The target was a GCN5-related N-acetyltransferase family protein from Sphingobium.

Target sequence: MDELQNVRDNEGEGRYELEGEGGTAIATYDRRDGALVFTHTQVPKALEGQGIASRLIAGALADVREKGLKVVPLCGFVAGYLDRHPEDQDLLALDAPG

Starting nanobody, numbered sequentially along the chain: EVQLVESGGGLVQAGESLRLSCAASGSLANVNEVGWYRQPPGKQREGVAAIFRYDFAFYAESVKGRFAISKANAKNTVYLQMNSLRPEDTAVYYCKVWTYRGIYWGQGTQVTVSS

Predicted starting complex, target first:
């Protein structure tokens, strides 16, 4: 079984989740008008070194795009991902939040 | 409370360069965002460039490769280097700083690019 395939939007907790063997990686966000403000990303130690953070953020950004939303990258993992993936930078919210 | 004062605007010919400065009254080291926004004549304000908390700089597609944002924390100053200016870059340019206490804007500086 491949438990690493599906990034899910847990709207009730304000976070994206990717379950793996030994834990769940999460990317926490606050919702603003038309944008998600990513504030924290946590990858369990059991899942480190498996590219889980990149897969989590890739899946989250794909869902953001499908929902017609934008991103404010206040989390180092999300900001670093966007820096390495210029093709996703059109999702940046260069508006005043708030 | 952070006070922001922009300078460096003016009238230039297409193809020329300008450097905008934004002096802040407080530290820029730990803010959520510093950025440059602009309002072209008769249009809504739009984002130009921003540096978010982790010092990655991001740009509107229309200015990529021509504009560069930078932040000098020792001087509490944000810069926007604008190269290869075009008439459509004509706008009032505003500095933005987003802190824990809120969002602060400068009063703006006019940039006019004539053909």
């Amino acid at each position: 079984m491949d438990e690493l395939q599906n990034v899910r939007d847990n709207e009730g907790e304000g976070r994206y989740e990717l379950e793996g063997e030994g834990g769940t990686a999460i990317a926490t966000y606050d919702r603003r008008d038309g944008a998600l403000v990513f504030t924290h990303t946590q990858v369990p130690k059991a899942l480190e070194g498996q590219g889980i953070a990149s897969r989590l953020i890739a899946g989250a950004l794909a869902d953001v795009r499908e929902k017609g939303l934008k991103v404010v990258p206040l989390c180092g993992f999300v900001a670093g991902y966007l820096d390495r993936h210029p093709e996703d930078q059109d999702l940046l919210a260069l508006d005043a939040p708030g | 409370e952070v006070q922001l004062v922009e300078s460096g605007g003016g009238l230039v010919q297409a193809g020329e360069s300008l450097r905008l400065s934004c002096a802040a009254s407080g530290s820029l080291a730990n803010v959520n965002e510093v950025g440059w926004y602009r309002q072209p004549p008769g249009k809504q304000r739009e984002g130009v460039a921003a540096i978010f908390r982790y010092d990655f700089a991001f740009y509107a597609e229309s200015v990529k490769g021509r504009f560069a944002i930078s932040k000098a924390n020792a001087k509490n100053t944000v810069y926007l280097q604008m190269n290869s200016l075009r008439p459509e870059d004509t706008a009032v340019y505003y500095c933005k700083v987003w802190t824990y206490r809120g969002i602060y804007w400068g009063q703006g500086t006019q940039v006019t690019v004539s053909s």

All structures and statements about binding came from computational predictions of the interface, and none was measured.

## Step 1: Y54R, F56Y, F58E and Y59W

Compared with the starting nanobody, the Y54R/F56Y/F58E/Y59W variant was predicted to bind far more weakly. It could not be placed reliably on the target, so its contacts were unknown.

All four substitutions lay in CDR2. In the parent, Tyr54 lay against target Leu74, Cys75 and Gly76, Phe56 against target Ala79, Gly80 and Asp83, and Phe58 against target Leu82, Gln89 and Leu92. Tyr59 only grazed target Leu94. Replacing two rings with charged groups may have disrupted this packing, but no single substitution could be blamed. The parent was kept.

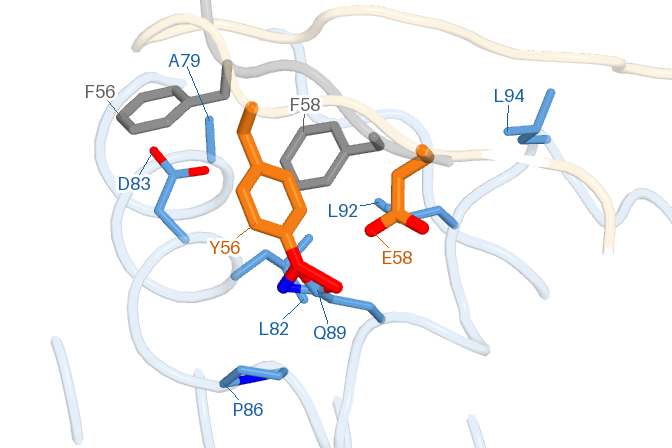
F58E and F56Y near target Ala79, Leu82, Asp83, Gln89 and Leu92, with old side chains in gray, new ones in orange and target residues in blue. Dashes in these pictures mark polar contacts in a single prediction; some don't hold up in repeat predictions, and the text doesn't count them.

## Step 2: Y54Q

The calculations suggested that Y54Q strengthened predicted binding. Where the CDR2 tyrosine had covered target Leu74 to Gly76, the slimmer, polar glutamine touched only Gly76, in a helix. Binder Trp98, in CDR3, also lost its contact with target Pro97. These losses did not explain the gain. The Y54Q variant became the parent.

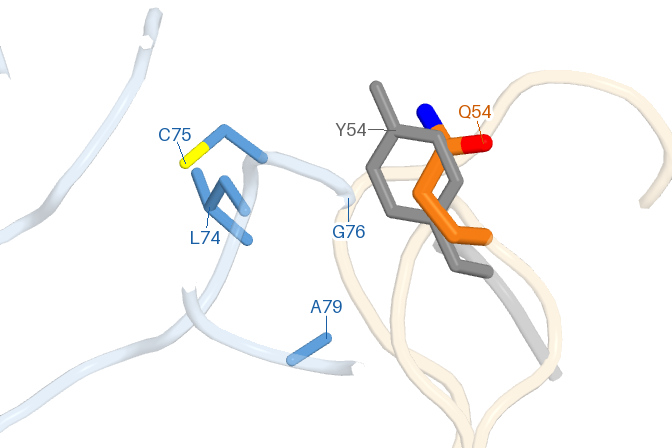
Y54Q beside target Leu74, Cys75, Gly76 and Ala79.

## Step 3: N32H

Predicted affinity for the N32H variant fell sharply. Asn32, in CDR1, had rested against Leu74 in a target loop, whereas the histidine variant yielded no dependable model of the complex. The bulkier imidazole may have fitted poorly in this parent's binding orientation. The substitution was not retained.

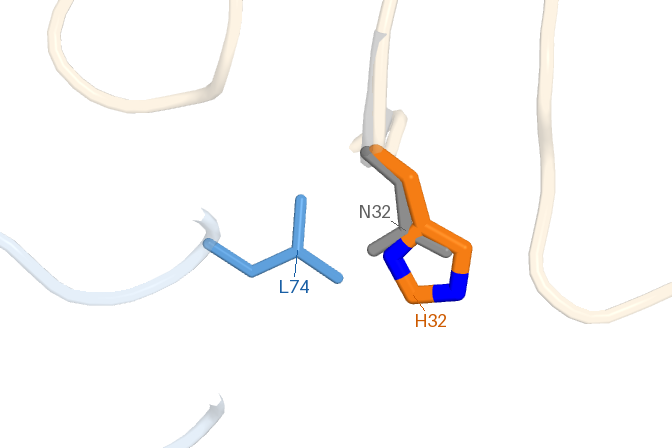
N32H next to target Leu74, with the variant superimposed on the parent's pose.

## Step 4: N32H, E33M, Q54Y and F58K

In simulations of the complex, the N32H/E33M/Q54Y/F58K variant was predicted to bind more favorably than the parent. The nanobody shifted on the target, and His32 now lay against target Leu74, as asparagine had. Met33, also in CDR1, lightly brushed target Ala93, Leu94 and Ala96, where Glu33 had made no lasting contact. The restored Tyr54 spanned target Leu74 to Gly76 and Ala79, and hydrogen-bonded to the Gly76 backbone.

Phe58 had covered target Ala79, Leu82, Asp83, Gln89 and Leu92. Lys58 kept the Leu92 contact and formed hydrogen bonds to the backbone of target Asp90 and Leu92, despite approaching the like charge of target Lys70. Lysine can serve both purposes because its aliphatic stem packs while its amino group donates to carbonyl oxygens. Elsewhere, binder Phe52 gained target Leu92 and Ala93, binder Phe56 exchanged target Gly80 for Pro73, and binder Lys64 lost a hydrogen bond to target Gln89.

Credit could not be divided, although the contrast with step 3 showed that the effect of His32 depended on its context. All four substitutions were carried forward.

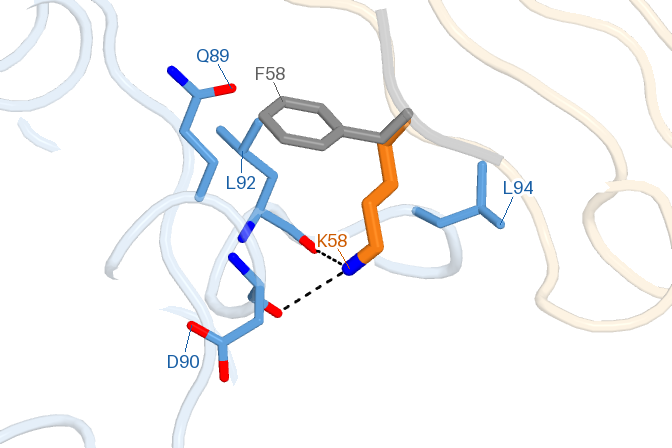
F58K near target Gln89, Asp90, Leu92 and Leu94, with the old binder superimposed on the new pose.

## Step 5: M33G and Y54F

With M33G and Y54F, computed binding came out much weaker than for the parent, and no trustworthy pose emerged. Glycine removed the side chain that had brushed the target's C-terminal loop and probably made CDR1 more flexible. Phenylalanine kept the ring at binder position 54 but lacked the hydroxyl available for bonding to target Gly76. Either change could have mattered, and neither was kept.

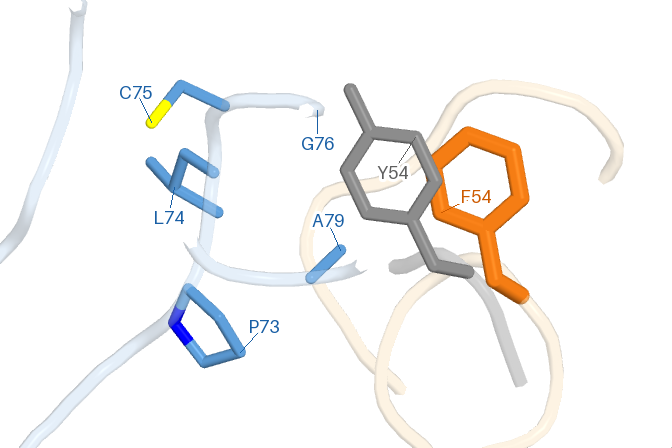
Y54F near target Pro73 to Gly76 and Ala79, with the variant superimposed on the parent's pose.

## Step 6: F52L

Engineered into the parent, F52L was predicted to loosen binding greatly. Phe52, in CDR2, had bridged target Val72 and Pro73, in a strand, and Leu92 and Ala93, in a loop. Leu52 instead met target Leu82, Asp83 and Leu92 as the nanobody moved.

Binder Arg53 and Tyr54 both left target Leu74, and Tyr54 also left Cys75. Their backbones bonded to target Asp83 instead, while binder His32 reached target Cys75. The displacement seemed a likelier cause of the decline than any intrinsic unsuitability of leucine. The parent remained unchanged.

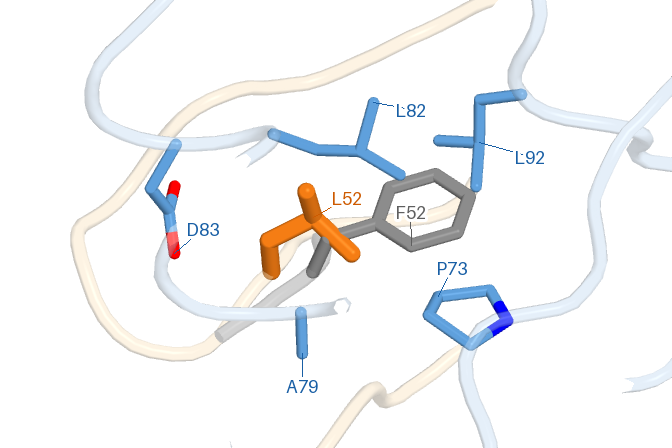
F52L with target Pro73, Ala79, Leu82, Asp83 and Leu92, the old binder being superimposed on the new pose.

## Step 7: F52Y, Y54E, F56V and Y59W

Relative to the parent, the F52Y/Y54E/F56V/Y59W variant was expected to bind far less tightly. Tyr52 preserved most of the phenylalanine's packing and added a hydrogen bond to the backbone of target Ala93. Glu54, however, kept none of the tyrosine's contacts, and the smaller Val56 no longer reached target Pro73. Trp59 remained peripheral, like the tyrosine before it.

Binder Arg53 and Trp98 made new contacts with target Leu74, while the backbone of binder Gly47 lost a hydrogen bond to target Asp95. Reduced coverage of target Pro73 to Gly76 by binder positions 54 and 56 plausibly outweighed the gains. The variant was set aside.

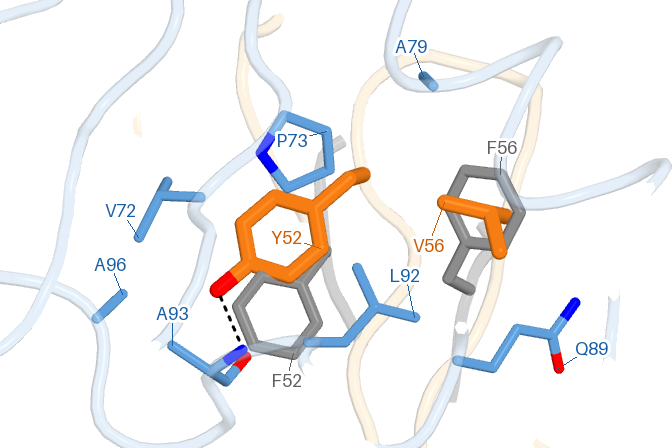
F56V and F52Y among target Val72, Pro73, Ala79, Gln89, Leu92 and Ala93.

## Step 8: M33E and Y54L

M33E with Y54L was predicted to weaken binding severely, leaving no well-defined complex. Glutamate returned a negative charge to CDR1 near the target loop containing Asp95. Leucine was hydrophobic but offered neither the flat face nor the hydroxyl that Tyr54 had presented to target Leu74 to Gly76. As in step 5, the effects of binder positions 33 and 54 could not be separated, and the parent was kept.

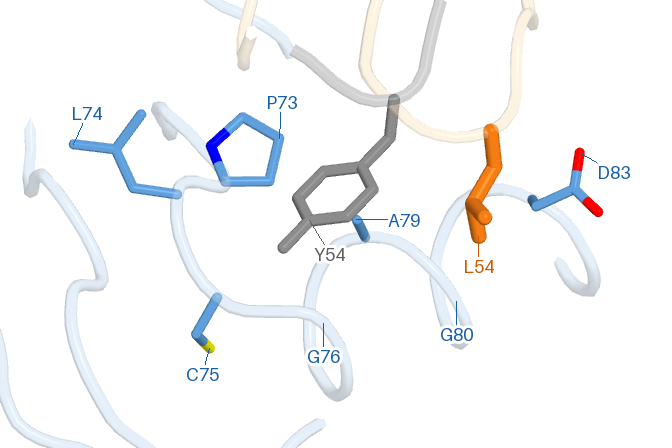
Y54L near target Pro73 to Gly76, Ala79 and Asp83.

## Step 9: K58I, Y59V, W98A and I103V

Predicted affinity dropped steeply for the K58I/Y59V/W98A/I103V variant. In CDR2, Ile58 touched target Leu92 and Leu94 but could not replace the lysine's hydrogen bonds, and Val59 still only skimmed target Leu94. In CDR3, Ala98 lost the tryptophan's packing on target Val37, Val72 and Pro97, while Val103 met target Gly98 in place of Pro97.

Binder Phe52 also slipped off target Leu92 and Ala93, and binder Arg53 off target Leu74. Losing a polar anchor and a large hydrophobic ring together was a reasonable explanation. None of the substitutions was adopted.

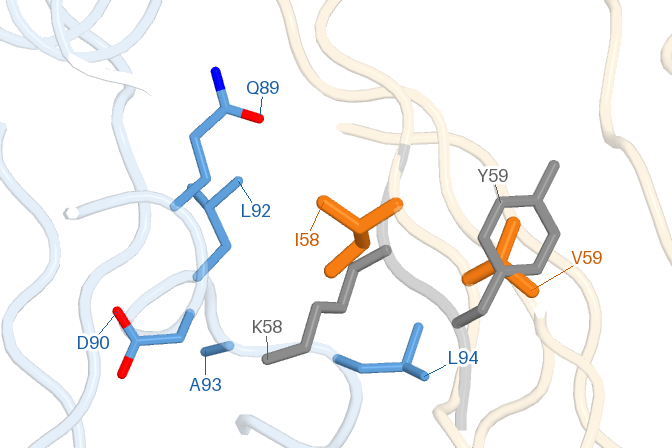
K58I and Y59V beside target Gln89, Asp90 and Leu92 to Leu94.

## Step 10: Y54S and K58Y

In the simulated complex, the Y54S/K58Y variant was computed to bind much less favorably than the parent and adopted a different pose. Ser54 had left the tyrosine's site around target Gly76 and only grazed target Asp83 and Gln89. Tyr58 lay along target Leu92 to Leu94 without the lysine's backbone hydrogen bonds. Both parental residues may have helped to fix the orientation of CDR2, and both were retained.

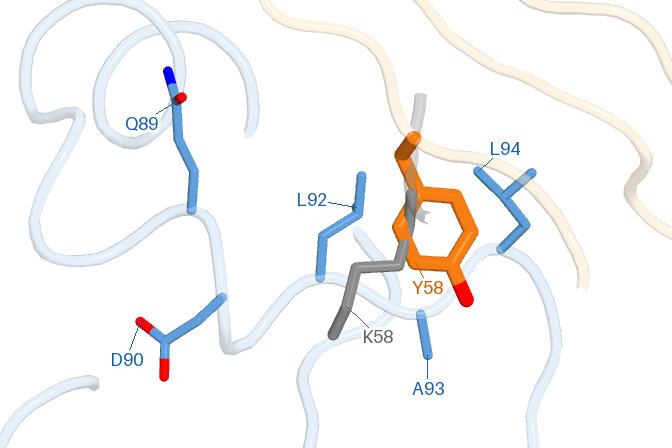
K58Y beside target Gln89, Asp90 and Leu92 to Leu94.

## Step 11: F52L and T99D

With F52L and T99D, predicted binding came out stronger than for the parent. Leu52 stayed on target Val72 and Leu92, giving up the phenylalanine's contacts with Pro73 and Ala93. Binder Met33 now packed against target Ala93, Leu94 and Asp95, perhaps using room freed by the smaller side chain. The hydrogen bond from binder Gly47 to target Asp95 was lost.

Neither threonine nor aspartate at CDR3 position 99 contacted the target consistently. Yet T99D was the only difference from the variant in step 6, so it evidently mattered alongside Leu52. An indirect effect on CDR3 shape or charge was possible, but the contacts did not reveal one. The double variant became the parent.

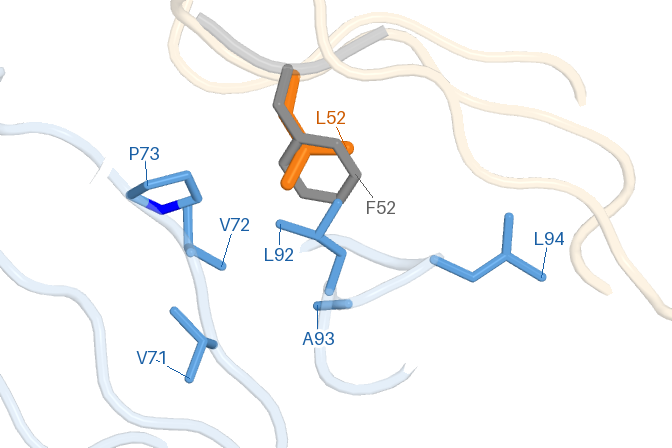
F52L between target Val71 to Pro73 and Leu92 to Leu94.

## Step 12: Y59H and Y100H

Introduced into the parent, Y59H and Y100H left predicted binding about the same. His59, in CDR2, brushed target Leu94 as lightly as tyrosine had, and neither residue at CDR3 position 100 engaged the target steadily. Both sites appeared peripheral enough to accept a smaller, more polar ring. The parent was kept.

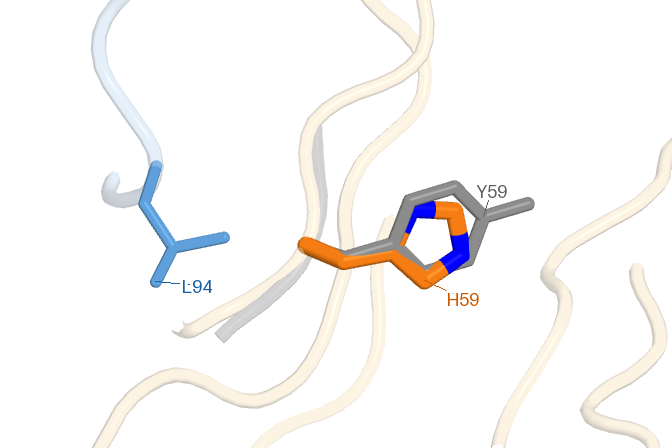
Y59H beside target Leu94.

## Step 13: L52Y, R53G, Y59Q and W98F

Against the parent, the L52Y/R53G/Y59Q/W98F variant was computed to bind far more weakly, and its placement was uncertain. Tyrosine added bulk where Leu52 had fitted against target Val72 and Leu92. Glycine removed the Arg53 side chain from target Leu74, and phenylalanine shrank the Trp98 ring that had covered target Val37, Val72, Ala96 and Pro97. These changes seemed more consequential than glutamine at the marginal binder position 59, but none was tested alone. The variant was dropped.

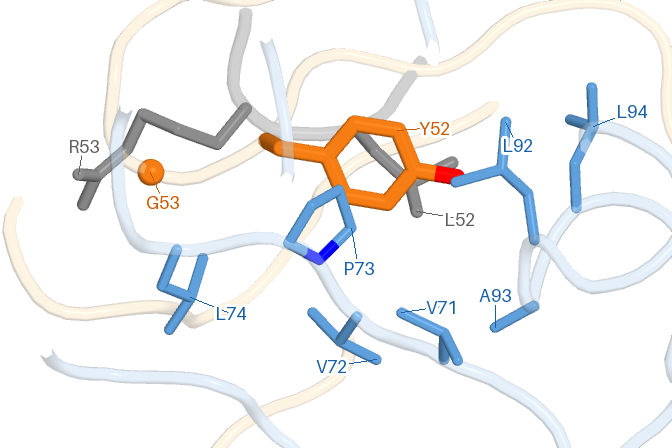
L52Y and R53G near target Val71 to Leu74 and Leu92 to Leu94.

## Step 14: A50P, R53K, F56Y and Y59H

The prediction was that A50P, R53K, F56Y and Y59H together weakened binding markedly. No reliable pose was obtained. Ala50 had touched target Leu94, and proline, with its constrained backbone and missing amide hydrogen, may have distorted the base of CDR2.

R53K preserved the positive charge beside target Leu74, and Y59H had been tolerated in step 12. F56Y added a hydroxyl to a ring surrounded by target Pro73, Ala79, Leu82, Asp83, Gln89 and Leu92. Proline was therefore a plausible but unproven cause, and the parent was unchanged.

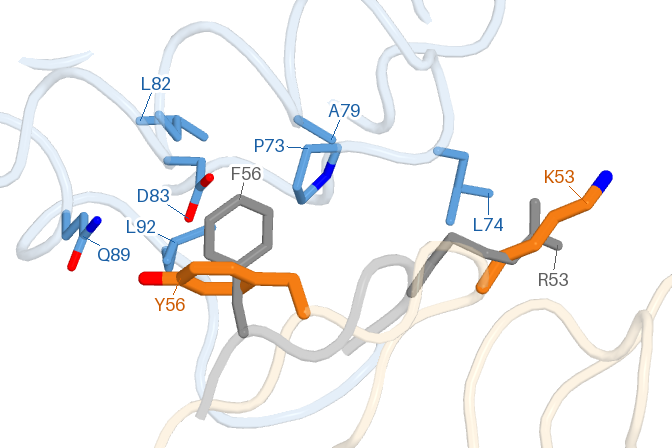
F56Y and R53K near target Pro73, Leu74, Ala79, Leu82, Asp83, Gln89 and Leu92.

## Step 15: K58F

Predicted affinity for the K58F variant went down substantially. Phe58 lay along target Leu92 to Leu94 and removed the like-charge pairing with target Lys70, but it forfeited the hydrogen bonds to the backbone of target Asp90 and Leu92. Binder Met33 lost target Ala93 and Asp95, and binder Ala50 lost target Leu94. New contacts from binder Leu52 to target Pro73 and from binder Trp98 to target Leu74 did not compensate.

This single substitution isolated the value of Lys58. Consistent with the isoleucine and tyrosine variants, its backbone hydrogen bonds appeared to be worth more than extra hydrophobic surface. Lys58 was retained.

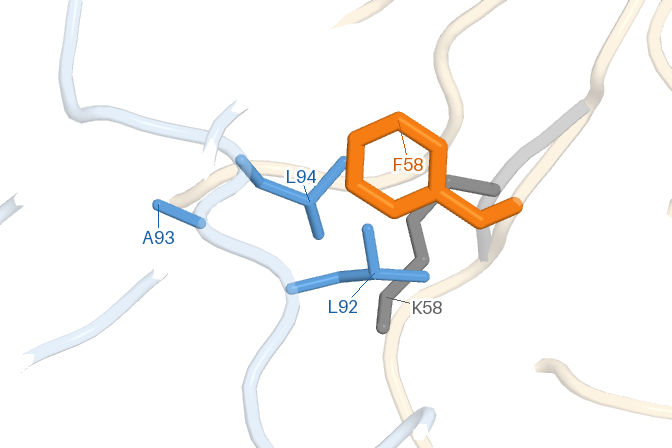
K58F beside target Leu92 to Leu94, with the old binder superimposed on the new pose.

## Step 16: H32D and F56L

In simulations, the H32D/F56L variant was predicted to bind far less favorably than the parent and did not settle into a credible pose. Aspartate put a charge where His32 had met the hydrophobic target Leu74. Leucine offered less surface than Phe56 for spanning target Pro73, the helical residues around Leu82, and Leu92. Either could have undermined the packing, and neither was carried forward.

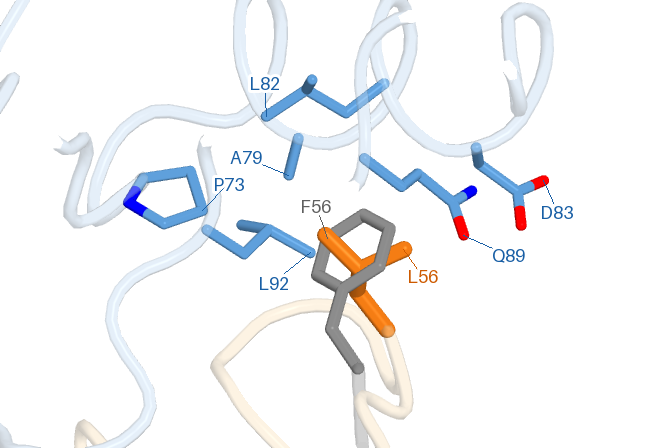
F56L among target Pro73, Ala79, Leu82, Asp83, Gln89 and Leu92.

## Step 17: M33K, R53K, Y54F and F56Y

With M33K, R53K, Y54F and F56Y, modelled binding came out weaker than for the parent. Lys33 exchanged the methionine's packing for hydrogen bonds to the backbone of target Leu94, Asp95 and Pro97. Lys53 stayed on target Leu74, and Phe54 kept the tyrosine's packing but not its bond to target Gly76. Tyr56 hydrogen-bonded to target Asp83 and the Ala79 backbone but ceased packing on Leu82 and Asp83.

Binder Tyr37, Gly47 and Lys96 also made new hydrogen bonds to the target's C-terminal loop. However, binder Tyr37 and Ala50 lost their contacts with target Leu94, and binder Leu52 left target Val72. The added polar contacts, which carry a cost in displaced water, apparently did not repay the lost packing. The parent was kept.

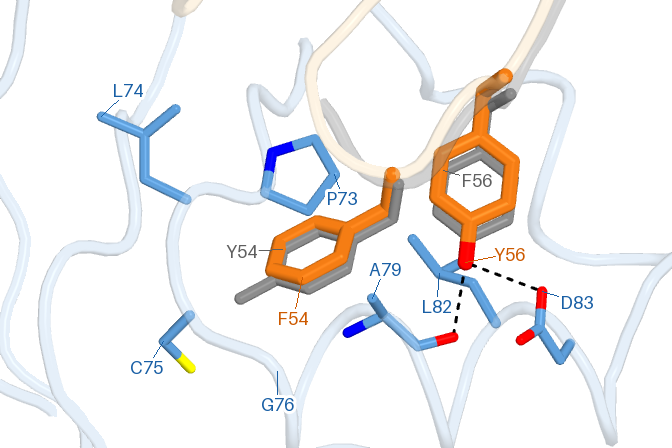
F56Y and Y54F near target Pro73 to Gly76, Ala79, Leu82 and Asp83.

## Final design and target preferences

The best design was that of step 11, which differed from the start by N32H, E33M, F52L, F58K and T99D. It was predicted to bind far better than the starting nanobody, and its interface was modelled with confidence.

Final sequence: EVQLVESGGGLVQAGESLRLSCAASGSLANVHMVGWYRQPPGKQREGVAAILRYDFAKYAESVKGRFAISKANAKNTVYLQMNSLRPEDTAVYYCKVWDYRGIYWGQGTQVTVSS

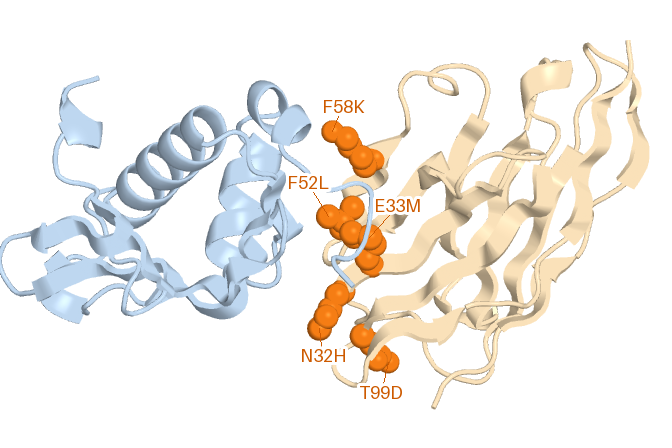
The whole final complex, with the target in pale blue, the binder in pale orange and side chains that differ from the start as orange spheres.

The predictions favored an interface centered on CDR2. In the final pose, this meant an aromatic ring with a hydrogen-bond donor at binder position 54, covering target Pro73 to Gly76, although glutamine had been preferred in the starting context. It also meant phenylalanine at 56 against the helical surface around target Leu82, and lysine at 58 to bond with the backbone of target Asp90 and Leu92. Position 52 suited a hydrophobic side chain against target Val72 and Leu92, with leucine favored only alongside binder Asp99.

Around this center, binder His32 and Arg53 covered target Leu74, and binder Trp98 linked target Val37 and Val72 to the C-terminal loop. That loop was held by packing from binder Met33, Ala50 and Ile103, a hydrogen bond from framework Tyr37 to the target Leu94 backbone, and a salt bridge from binder Lys96 to target Asp95. Binder positions 59 and 100 tolerated histidine.

The predictions argued most directly against replacing binder Lys58 with a hydrophobic residue in this pose. Less directly, since the substitutions came in groups, they disfavored shrinking the rings at binder positions 54, 56 and 98, placing acidic residues at 32, 33 or 54, introducing glycine or proline at contact positions, and trading hydrophobic packing for additional hydrogen bonds.